The target is the cytochrome c oxidase copper chaperone of Puccinia, or possibly one domain of it.

Target sequence: MEAAQTQKVRTPPPEKLKPCCACPETKRVRDDCFLRYGPPDESKESTIKCAELIAAHRACMAQHGFNI

The site centers on a helical stretch from K27 to R36, followed by a loop carrying P39 and the acidic D41 and E42. P19, H57 and the tail residues F66 to I68 lie at its other end. The binder is a 94-residue minibinder that meets this surface mainly through helix 4, supported by helices 1 and 3.

Starting design: SKEEKFEIYKMREFLRNALKEVSKSKEFKKDFKEFRKELLKLKTKEEIKDLIKEFFEKQKEKYPKYFEGLSADLFRRLFYVLFIQDELDLLLNN

Modelled complex:
């Protein structure tokens, strides 16, 4: 299902994804971790407990040109 | 734990469904556009979090059945993590 990246009907899917939609799997697992332990700006625990998930999502986003 | 993962899943789905239903409203679409416009003017994470809570309180008054049982702080946390954090981090890093 690639419909999310076409919601504006402005781009074909492969090269111009929105940040919300570029890396859905890594985003979901990282977000679940943040919801469990608190987001990083409110909790030091999440930066420790979610570190691998943060790195994986950051790496995936970087492949699409999004530097988070 | 398995119970914690199920509760997180339920919170995500609750918020997603509530936003899906209120997004059918022309009034909500207008309010959301204004909210985004104001959000882009803000310079700090604390100002952004306050605006999200203010937006939620306004929407809870208009659509109480969709947001029943959800506090402004929980909404802010869910909404920020799910929808704001990556876009904000991109803006601050670029």
């Amino acid at each position: 299902m690639e419909a999310a990246q076409t919601q504006k009907v402005r781009t074909p899917p492969p090269e111009k994804l929105k940040p919300c939609c570029a890396c859905p799997e890594t985003k979901r697992v990282r977000d679940d971790c943040f919801l469990r332990y608190g987001p990083p700006d409110e909790s030091k625990e999440s930066t420790i407990k979610c570190a691998e998930l943060i790195a994986a999502h950051r790496a995936c986003m970087a492949q699409h040109g999004f530097n988070i | 734990s398995k119970e914690e993962k199920f509760e997180i899943y339920k919170m995500r789905e609750f918020l997603r469904n509530a936003l899906k239903e209120v997004s059918k409203s022309k009034e909500f679409k207008k309010d959301f556009k204004e909210f985004r416009k104001e959000l882009l003017k803000l310079k700090t994470k604390e100002e952004i979090k306050d605006l999200i809570k203010e937006f939620f309180e306004k929407q809870k008054e208009k659509y109480p059945k969709y947001f029943e049982g959800l506090s402004a702080d929980l909404f802010r946390r869910l909404f920020y993590v799910l929808f704001i954090q990556d876009e904000l981090d991109l803006l601050l890093n670029n």

All structures and outcomes here are predictions from a structural model, plausible but untested by experiment. Each variant is made from the current lead and compared with it.

Changing R to Q at position 77 gives a poorer predicted binder. In the starting design, this helix 4 arginine hydrogen bonds to the backbone of target L35 and rests against P39. Glutamine is shorter and may not reach both, though the model cannot place the variant reliably.

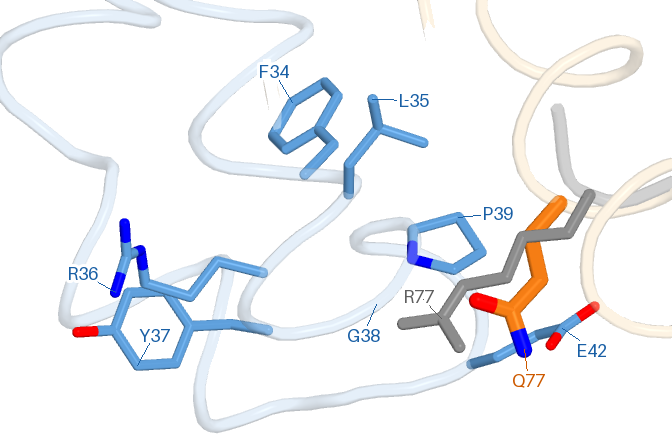
R to Q at position 77 near target L35 and P39, with the old side chain gray, the new one orange and target residues blue. These views use one predicted model apiece and draw its polar contacts as dashes; a bond that most other predictions lack is treated as absent in the text.

With R to Y at position 77 and Q to R at position 85, the design scores far below the lead. Its pose is uncertain. A rigid ring may be a poor stand-in for the flexible arginine, but the variant also puts a charge where Q85 lies against target F34.

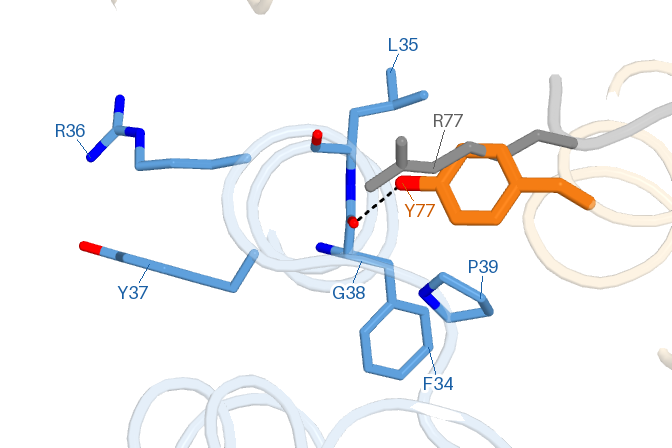
R to Y at position 77, beside target L35 and P39.

Substituting I to S at position 8 also scores below the starting design. I8, in helix 1, nestles against target D32, L35 and R36. No dependable pose emerges, but a small polar serine would probably leave that surface less covered.

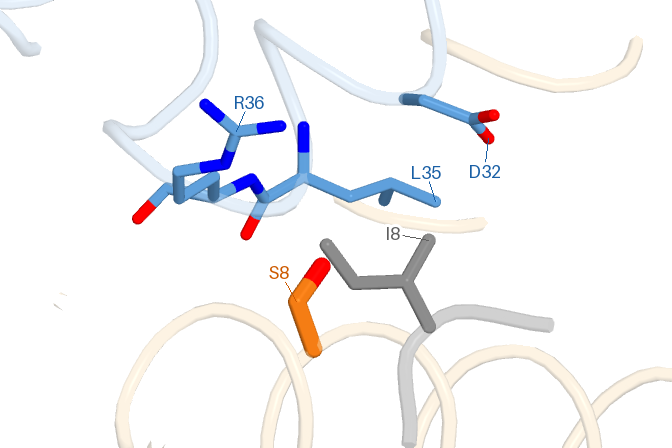
I to S at position 8, with target D32, L35 and R36.

V to I at position 81, together with L to I at position 90, makes a better predicted binder. Both sit in helix 4. I81 keeps the valine's contacts with target D31, F34, L35 and P39, and its extra carbon may fill that space more snugly. I90 still meets target P19, F66 and I68 but no longer N67. Either could account for the gain, and both pass into the new lead.

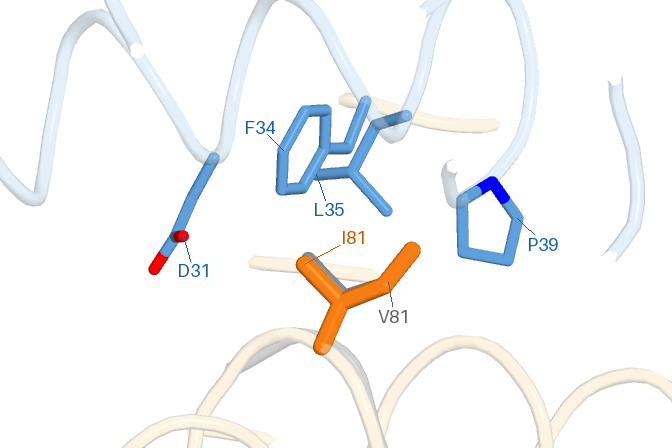
V to I at position 81 among target D31, F34, L35 and P39.

The variant with I to M at position 81 and L to Y at position 82 scores far below the current lead. The model finds no convincing arrangement for it. In the lead, L82 lies against target D31 and makes a backbone hydrogen bond to K27. A longer methionine and a bulky tyrosine side by side may crowd this central patch.

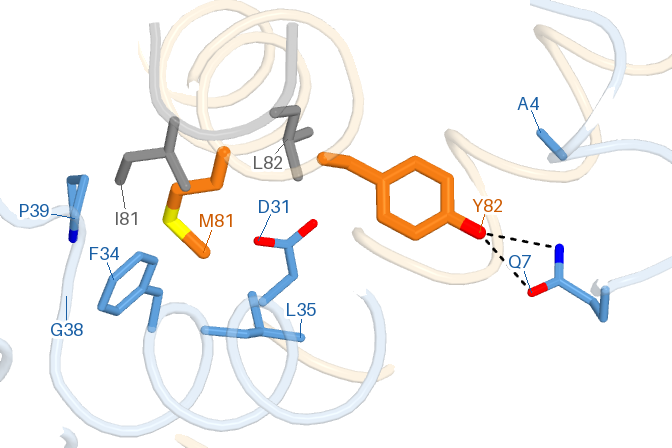
I to M at position 81 and L to Y at position 82, near target D31, F34 and L35.

Pairing E to D at position 87 with N to Q at position 93 yields a poorer predicted binder. The binder shifts on the target. D87 still touches target P19, but Q93 only grazes N67 and I68, whereas N93 hydrogen bonds to the N67 backbone. The longer amide may suit that bond less well.

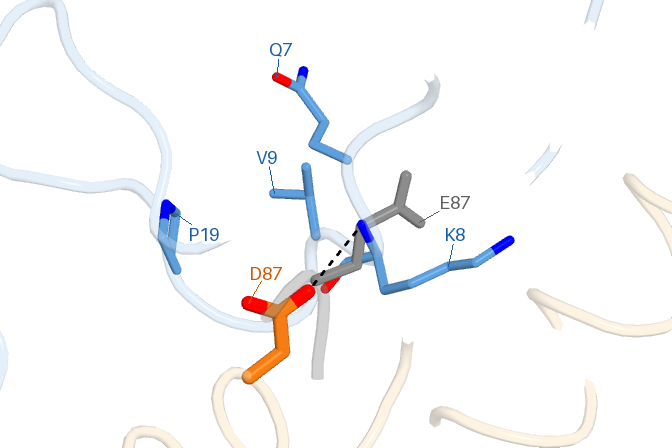
E to D at position 87 near target P19, with the old binder overlaid on the new pose.

On its own, D to P at position 86 scores far below the lead. D86 forms a salt bridge with target R30, hydrogen bonds to H57 and touches I68, while proline only leans on K27. Binder D89 picks up the bridge to R30, but Q85 loses target F34. Proline has neither a charge nor a backbone NH, so it probably both removes a polar anchor and strains helix 4.

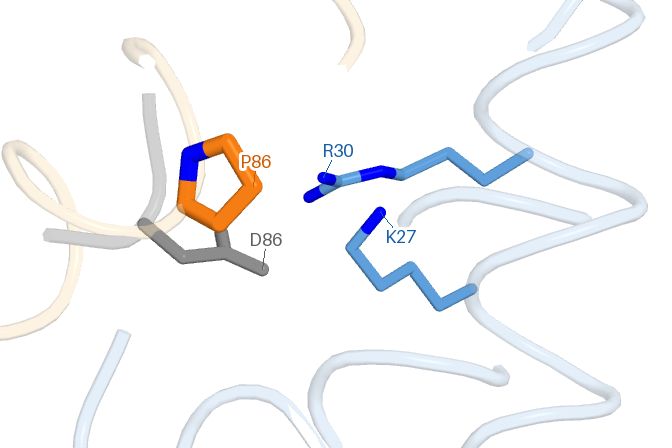
D to P at position 86 beside target K27 and R30, with the old binder superposed on the new pose.

Combining I to L at position 90 with N to S at position 93 gives a poorer predicted binder. Leucine regains contact with target N67 and serine keeps the hydrogen bond to its backbone. However, S93 lacks the asparagine's packing there, and binder D86 loses target I68, so the fit at the tail may be looser.

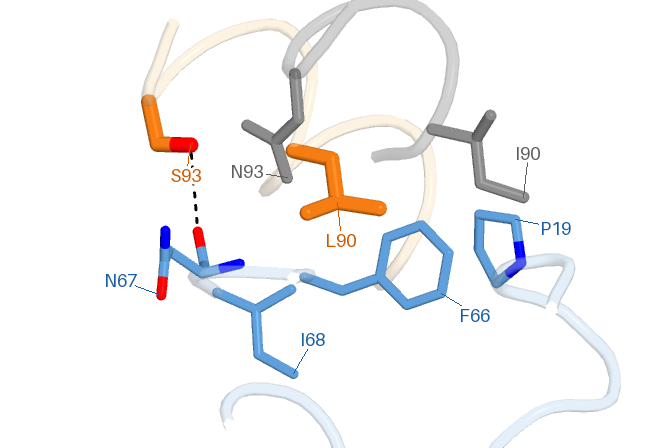
I to L at position 90 and N to S at position 93 by target P19 and F66 to I68, with the old binder overlaid on the new pose.

I to V at position 81 plus I to G at position 90 scores far below the lead. Where this variant would sit is unclear. The starting design accommodates valine, which casts suspicion on glycine without proving it responsible: it favors helices poorly and offers no side chain to target P19, F66 and I68.

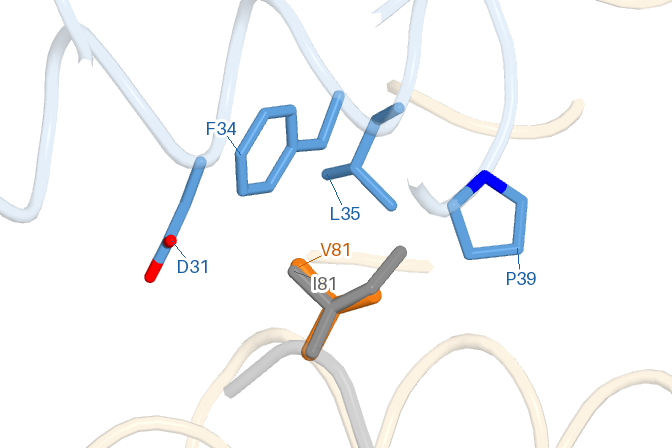
I to V at position 81, with target D31, F34, L35 and P39.

The single substitution E to A at position 87 scores above the current lead and is carried forward. Glutamate touches target P19, whereas alanine makes no steady contact. The gain may come from removing a charge beside a nonpolar ring, or from alanine's preference for helices.

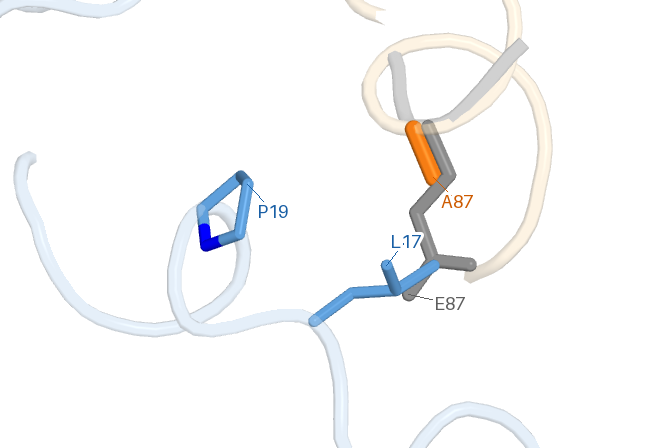
E to A at position 87, near target L17 and P19.

K to P at position 45 produces a poorer predicted binder. The helix 3 lysine lies against target D41, and proline gives up that contact. The pose moves and binder K49 loses its salt bridge to D41, suggesting that proline disturbs how this helix meets the acidic loop.

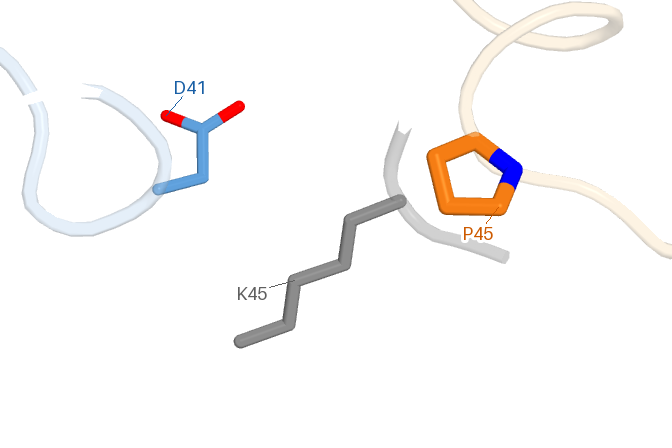
K to P at position 45, with target D41.

With D to E at position 73 and L to F at position 74, the variant scores far above the lead and replaces it. Neither original helix 4 residue holds the target steadily, nor does F74, and E73 even approaches the like charge of target E42. The benefit seems indirect: the pose shifts, binder K45 forms a salt bridge with target D41, and binder Y80 settles on P39 and hydrogen bonds to D41. Which substitution drives this is unresolved.

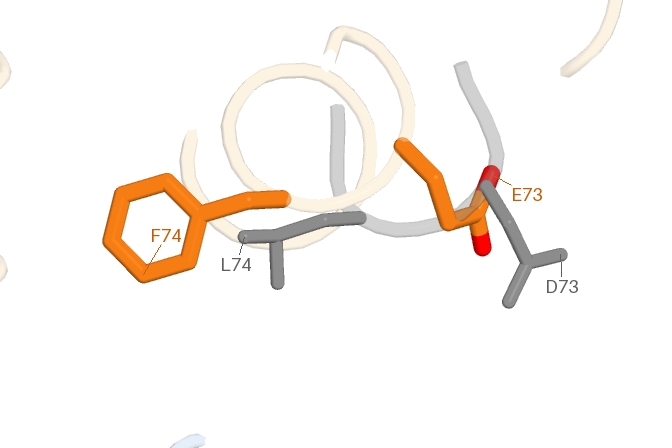
D to E at position 73 and L to F at position 74, with no target residue close enough to draw.

Introducing E to D at position 4 and K to D at position 45 makes a much poorer predicted binder. The model cannot settle on a pose. In the lead, E4 of helix 1 pairs with target R36, and K45 with target D41. A shorter acid may fall short of the first partner, while an acid at 45 would be expected to repel the second.

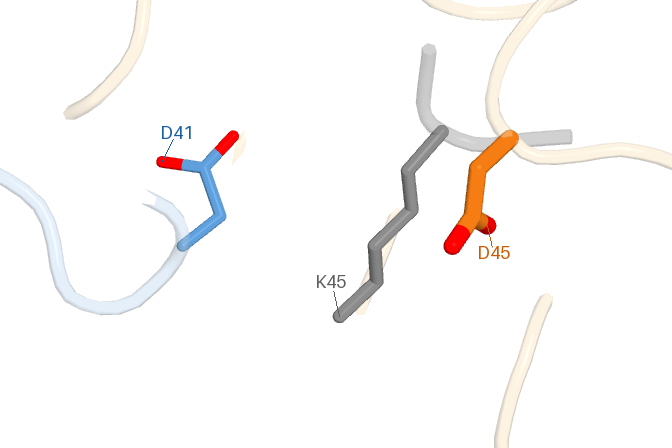
K to D at position 45, beside target D41.

K to L at position 49 with Y to H at position 80 scores far below the current lead. Leucine gives up the salt bridges to target D41 and E42. Histidine keeps the hydrogen bond to D41 but loses the packing on it and P39. In the shifted pose, binder R77 gains a bridge to E42 and Q85 trades target F34 for P40, apparently too little to compensate.

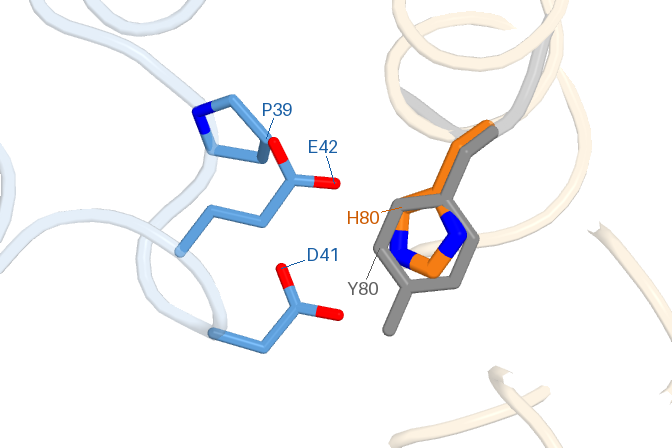
Y to H at position 80, with target P39, D41 and E42.

A variant carrying L to K at position 40 and L to V at position 88 is a better predicted binder and becomes the lead. Neither position, in helices 2 and 4 respectively, touches the target steadily before or after. Binder M11 gains contact with target L35, but the contacts do not show how either substitution helps.

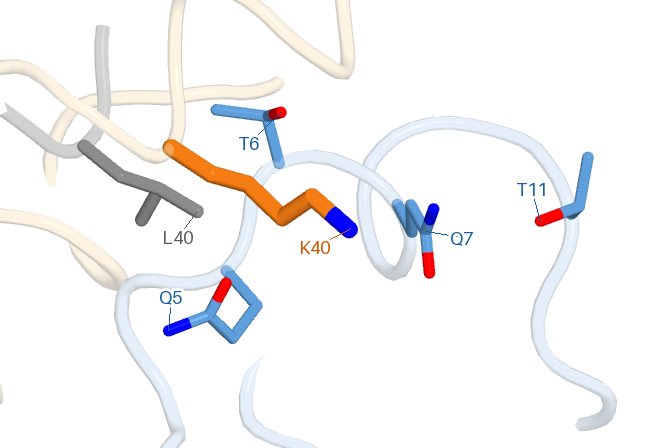
L to K at position 40, with target Q5, T6, Q7 and T11.

E to V at position 4 alongside R to E at position 36 scores far below the lead. Valine still touches target R36 but cannot form the salt bridge. The binder's own position 36, in helix 2, has no steady target contact with either residue. Binder M11 and R77 also lose their contacts with target L35, and K45 its bridge to D41, suggesting a wider loosening to which either substitution may contribute.

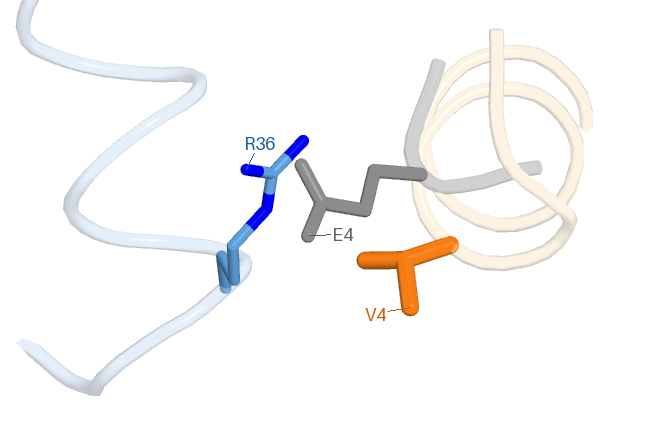
E to V at position 4, beside target R36.

The best design carries K40, E73, F74, I81, A87, V88 and I90. It is a far better predicted binder than the starting design, and its interface is modelled with confidence.

Final design: SKEEKFEIYKMREFLRNALKEVSKSKEFKKDFKEFRKELKKLKTKEEIKDLIKEFFEKQKEKYPKYFEGLSAEFFRRLFYILFIQDAVDILLNN

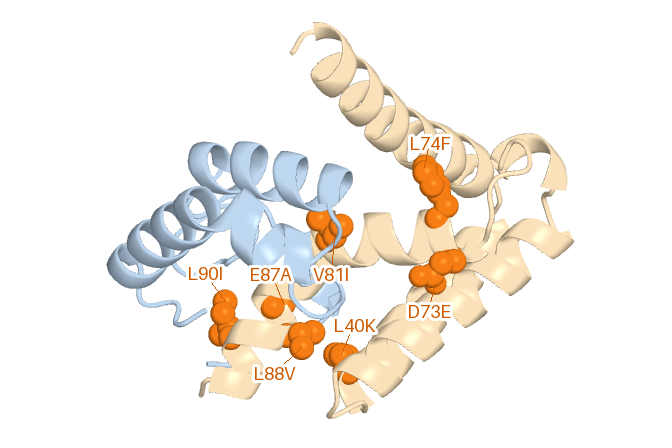
The final complex, with the target pale blue, the binder pale orange and side chains that differ from the start as orange spheres.

The predictions favor a nonpolar center with matched charges around it. Binder I8, M11, L78 and I81 cover target L35, with I81 also reaching F34 and P39, while I90 meets P19, F66 and I68. The acidic loop at target D41 and E42 suits basic residues at binder positions 45, 49 and 76, and a tyrosine at 80 that both packs and hydrogen bonds. Binder E4, R12 and D86 pair with target R36, D32 and R30 respectively, and R77 and N93 bond to the target backbone. Alanine is preferred to glutamate at 87, and positions without direct contact are worth varying. The predictions argue against prolines in the contacting helices, small residues at 8 or 90, added bulk across 81 and 82, and removing or reversing the paired charges, although several of these lessons rest on substitutions made in pairs.